The starting design is a nanobody modelled against XC_4246, a UPF0225 protein from Xanthomonas campestris pv. campestris.

Target: MSPSTPTDPCPCGRAAGYAQCCGQYHAGAAAPDAETLMRARYSAYVRRNVDYLLASWHPSTRPAELALDEGGRTTWLGLNVQRAIATGADTAEVVFLARYRIGGGSAVRMTEHSRFVREDGHWYYLDAR

Starting nanobody: QLQLVESGGGLVQAGGSMRLSCAASGSISSYAIGWHRQAPGKQRELVAAIYGSGTAYDDSVKGRFTISRDNTKNTVYLQMNSLKVEDTAVYYCARSYEGPFSWSYWGQGTQVTVSS

The predicted pose of the binder on its target:
Amino acid sequence: MSPSTPTDPCPCGRAAGYAQCCGQYHAGAAAPDAETLMRARYSAYVRRNVDYLLASWHPSTRPAELALDEGGRTTWLGLNVQRAIATGADTAEVVFLARYRIGGGSAVRMTEHSRFVREDGHWYYLDAR
Amino acid sequence: QLQLVESGGGLVQAGGSMRLSCAASGSISSYAIGWHRQAPGKQRELVAAIYGSGTAYDDSVKGRFTISRDNTKNTVYLQMNSLKVEDTAVYYCARSYEGPFSWSYWGQGTQVTVSS
């Protein structure tokens, strides 16, 4: 009899179950680099984890409140990290492609160029270029 | 503070057309803009979004509605054709904080009423 293996693949696209992938960061582990933080934030959007999104946002750019699509119309269809670039000792950028649709509509691709900073050993999302 | 103001709503017969405008008090060129609607007794639902050059539509409006942006006027439009009674709702525009992931800066809304 096979052991029970999580059937909950991580939304970020790495070959692991959620609990052993982005779930550990949602549970409190520090992301080791900007790419990992970006993947954890994408997974948080998919799982509607507003607390993680706000906690991982740099205070200078953090919204006072974050309202996700309450009607659930947006479906996230995948993530492809195209580049992860160190821009300084404590700064980095990640270029990624995500796919999404609204309701039963057609899939649409978006590209984002996100900036990240590390302060006191923790990576934060800053903004998009 | 950024403000979004919707306009262009009104009464229209089924099969008709209408164009909504979302005028922004500041730059929106680097953000997603979403048109949402709220029918009586229902939740506010995203129906169309524009981010960069990409546009996305809910299947109930695809082929009938077109979202577009005029960067020089900081205005986003929703062209609505072949309107149905089911399109009756208050229409809101909103700007994202991050990509088309989240929505804020809601306007006051504009009523669209489609009569049979």

Numbering runs sequentially along each chain, without an antibody scheme. The binder's CDR3 puts F101 into a hydrophobic pocket lined by target Y42, Y45, W76, F96 and M110, while its E98 forms a salt bridge with target R41. CDR2 and neighbouring framework residues cover a second patch around target I102 and R73. All structures and binding effects here are computed, and only experiments could confirm them.

## Design 1

Y51R, G99F, P100V and F101G leave the modelled interaction essentially unchanged. F99 takes over most of the pocket contacts of F101, and R51 replaces a hydrogen bond to target E112 with a salt bridge. This looks like an even trade, and the starting design remains the template.

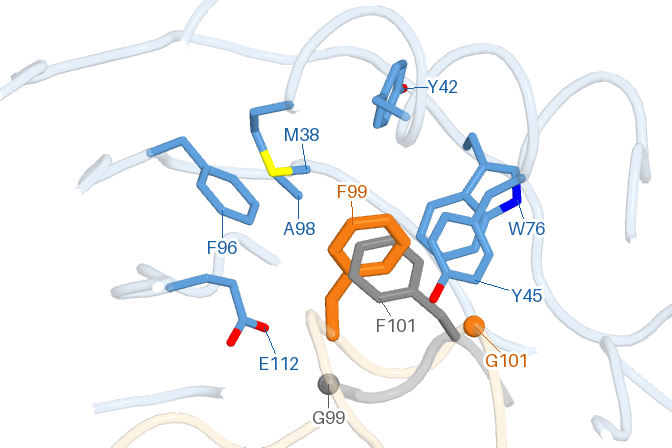
F101G and G99F near target Y42, Y45 and W76, with old side chains gray, new ones orange and target residues blue. In every panel, a dashed line is a polar contact in that particular model; the discussion ignores those that don't recur across predictions.

## Design 2

With P100V and S102G, the modelled interaction gets stronger. Valine keeps proline's contacts with target Y100 and M110 and adds W76, while glycine gives up serine's packing against target Y45 and L66. Extra hydrophobic contact or a freer backbone could be responsible. Both mutations enter the template.

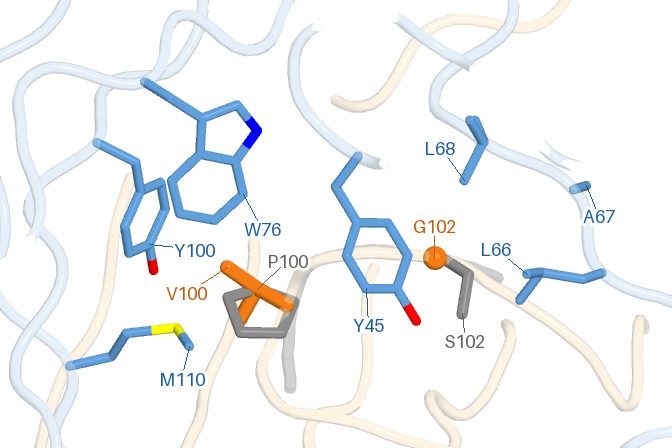
P100V and S102G beside target Y45, L66, W76 and Y100.

## Design 3

G54A and G99F weaken the modelled interaction. A54 only grazes the target. F99 enters the pocket, but the backbone hydrogen bond from this position to target E112 disappears, and binder V100 and F101 lose target W76 and Y42, respectively. The two phenylalanines may be competing for room.

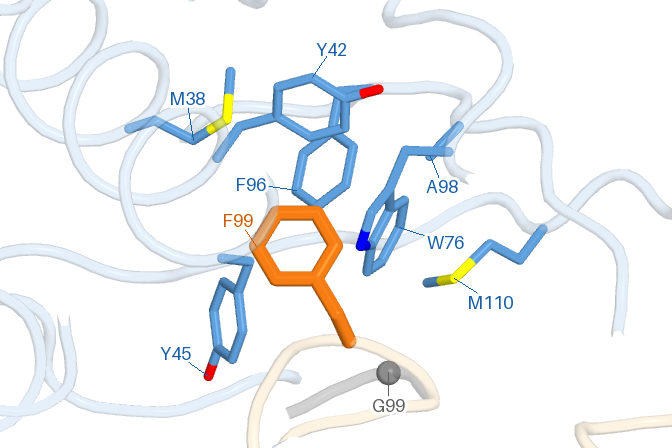
G99F among target Y42, Y45, W76 and F96.

## Design 4

Combining Y51G, S53G, G99F and F101G makes no appreciable difference to the modelled interaction, so the template stays. F99 fills the pocket, and G101 makes a backbone hydrogen bond with target D69. Those gains may be offset by losses, including the contacts of binder Y51 with target M110 and E112.

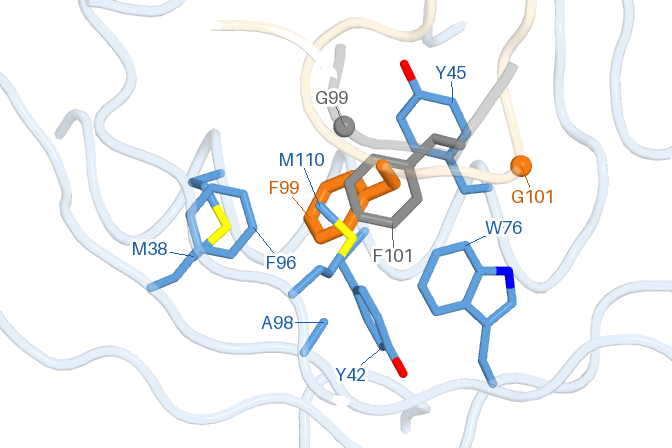
G99F and F101G with target Y42, W76, F96 and A98.

## Design 5

The modelled interaction gets much weaker with Y57M and V100Y. Binder position 57 stays peripheral. The new tyrosine reaches target Y45 and F96, abandoning valine's contacts with target W76 and Y100, and probably intrudes on the space used by binder F101.

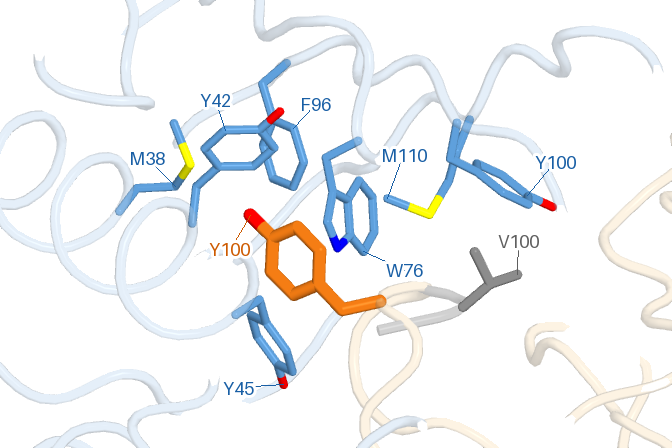
V100Y near target Y45, W76, F96 and Y100.

## Design 6

Made without other mutations, G99F and F101G give a weaker modelled interaction. F99 again occupies the pocket and G101 bonds to target D69, but V100 loses target W76, and S104 loses its hydrogen bond to target E65. Moving the ring seems to cost the surrounding loop some of its fit.

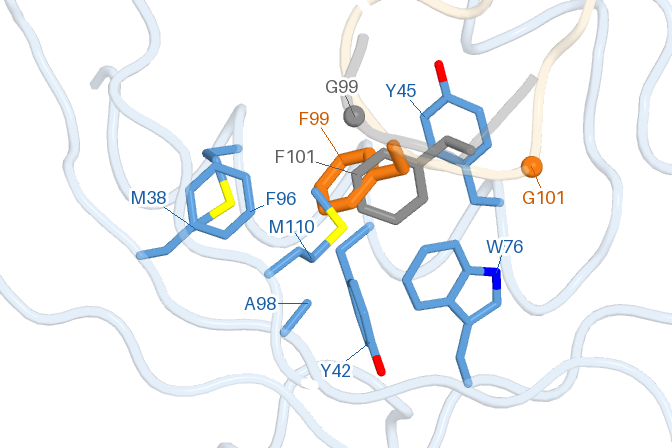
F101G and G99F against target Y42, Y45, W76 and F96.

## Design 7

Pairing Y51G with G99F weakens the modelled interaction sharply. With F101 still present, F99 lies outside the aromatic pocket, against target Y100, M110 and E112. Removing the binder's Y51 side chain also sacrifices its packing and hydrogen bond, which the new ring apparently cannot make up for.

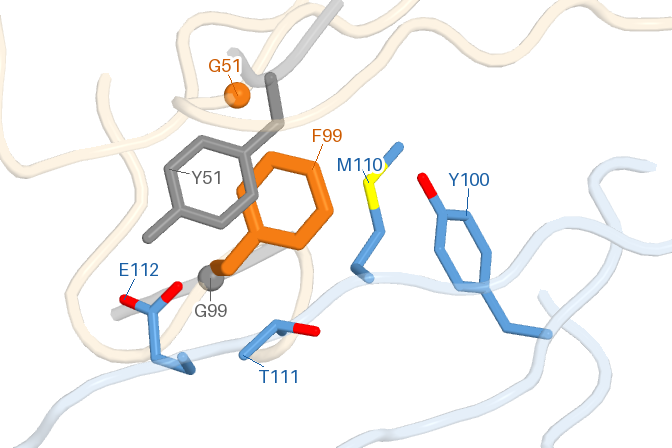
G99F and Y51G beside target Y100, M110 and E112.

## Design 8

A32G, I33Y, G54A and G99F strengthen the modelled interaction and are all carried forward. F99 now contacts target M38, Y42, Y45 and F96, while F101 withdraws from target F96 and M110. Only A32G and I33Y separate this from design 3, yet neither residue touches the target consistently. Direct contacts therefore do not explain the reversal; the pair may alter how the loops sit.

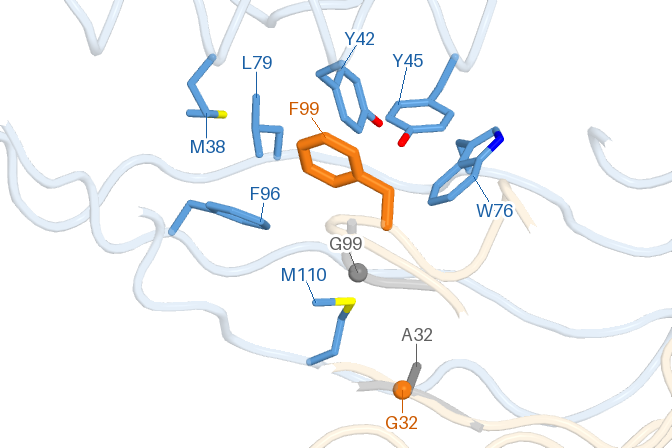
G99F and A32G with target M38, Y42 and F96, the old binder overlaid on the new pose.

## Design 9

After V100P and F101G, the modelled interaction gets slightly stronger, making this the template. Proline packs against target W76 and M110 as well as Y100. Glycine keeps the backbone bond to target D69, and binder F99 gains target A98, perhaps because it no longer shares the pocket.

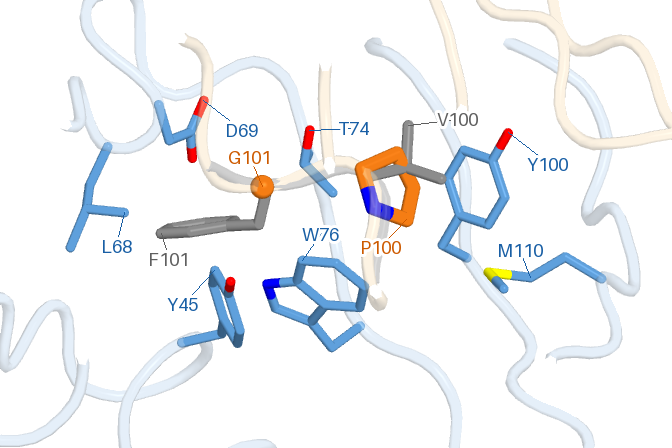
F101G and V100P near target D69, W76, Y100 and M110.

## Design 10

S30F, E98R, P100Y and S104Y make the modelled interaction far weaker. The binder cannot be placed reliably, so its new contacts are unknown. Putting arginine where glutamate paired with target R41 plausibly creates repulsion, but the added aromatic bulk could matter too.

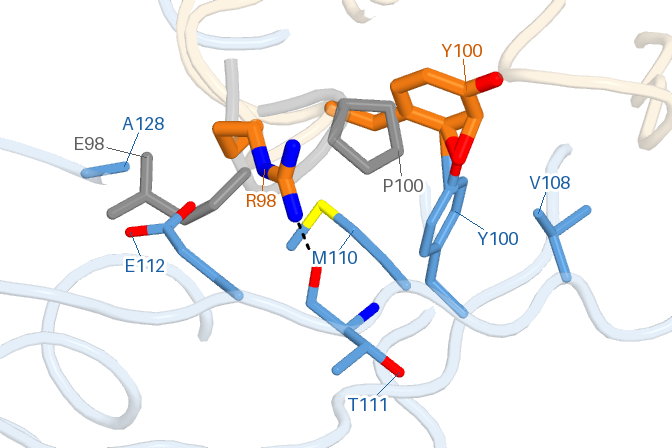
E98R and P100Y with target Y100, M110 and E112, the old binder overlaid on the new pose.

## Design 11

The modelled interaction weakens with G32A, Y51R, F99G and G102S. R51 gains a salt bridge to target E112, and S102 a hydrogen bond to target Y45. However, neither binder position 99 nor 101 now supplies a ring to the pocket, a loss these polar contacts probably cannot repay.

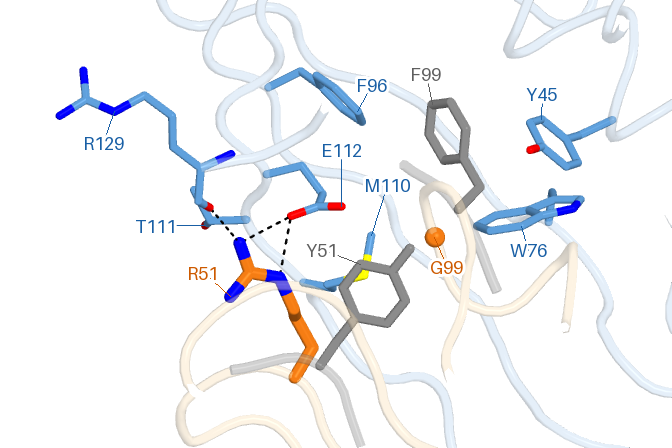
F99G and Y51R near target Y45, W76, F96 and E112.

## Design 12

Y31V and A56L produce a much weaker modelled interaction. Alanine nestled against target Y100, I102 and V108, whereas leucine meets target R73 and I102. The pose shifts, binder residue 31 moves from target A128 to M110, and binder E45 loses its salt bridge to target R73. Leucine may be too large here, though its effect is not isolated.

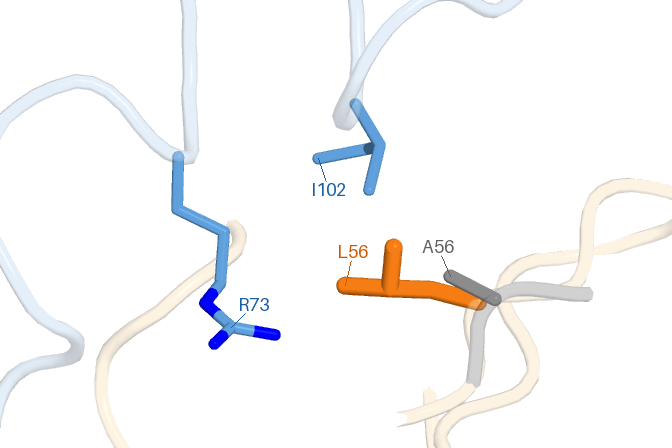
A56L beside target R73 and I102, the old binder overlaid on the new pose.

## Design 13

With P100F and G101W, the modelled interaction weakens greatly. F100 moves into the pocket that F99 occupies in the template. W101 lies against target T74 and Y100, without the backbone bond to target D69. Three consecutive aromatic residues likely overcrowd the loop tip.

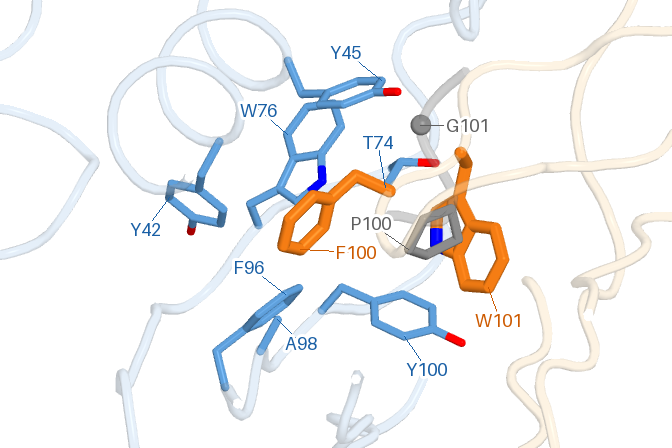
P100F and G101W among target Y42, T74, W76 and Y100.

## Design 14

Y57F and F99W leave the modelled interaction about level, and neither is kept. Binder position 57 still only brushes the target. Tryptophan retains phenylalanine's pocket contacts and adds target M38, suggesting that a larger ring fits without clear benefit.

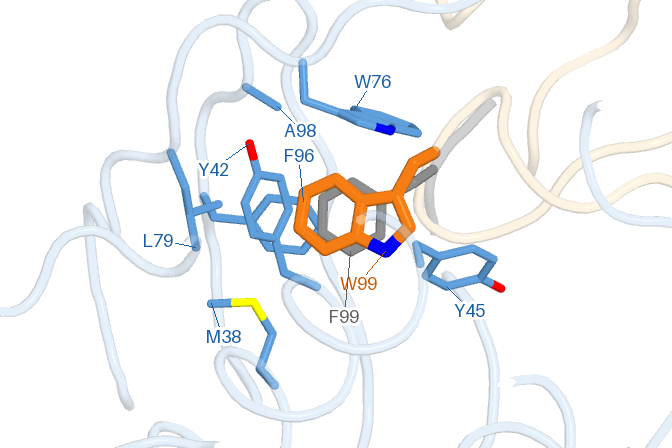
F99W among target M38, Y42, W76 and F96.

## What the predictions favor

The best overall is design 9, whose modelled interaction is far stronger than the starting design's, with a confidently predicted interface. It carries A32G, I33Y, G54A, G99F, F101G and S102G.

Final nanobody: QLQLVESGGGLVQAGGSMRLSCAASGSISSYGYGWHRQAPGKQRELVAAIYGSATAYDDSVKGRFTISRDNTKNTVYLQMNSLKVEDTAVYYCARSYEFPGGWSYWGQGTQVTVSS

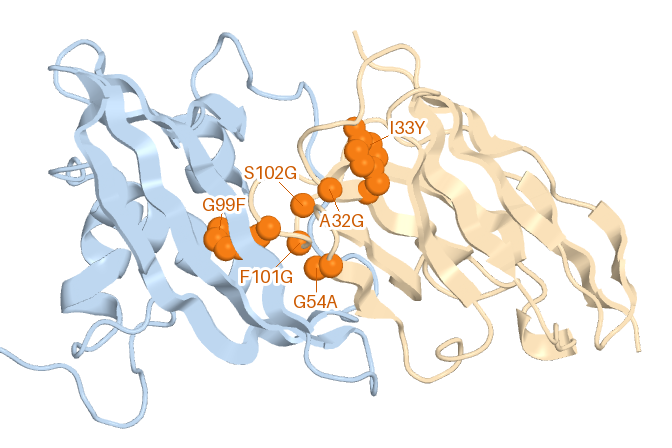
The final complex, with the target pale blue, the binder pale orange and side chains that differ from the start as orange spheres.

The predictions favor a single aromatic anchor in the target's Y42, Y45, W76 and F96 pocket. Phenylalanine at binder position 99 serves, and tryptophan appears tolerated, but introducing F99 brings a gain only in the company of G32 and Y33. Its preferred neighbours are compact: proline or valine at 100 and glycines at 101 and 102, with binder G101, W103 and S104 hydrogen-bonding to the target backbone.

Around that anchor, the favored binder keeps acidic E98 facing target R41, acidic E45 and D58 facing target R73, aromatic Y97 against target W57, and small A56 against target I102. The changes to avoid, all inferred from combined mutations, are emptying the pocket, crowding it with large residues at binder position 100, enlarging position 56 and reversing the charge at 98.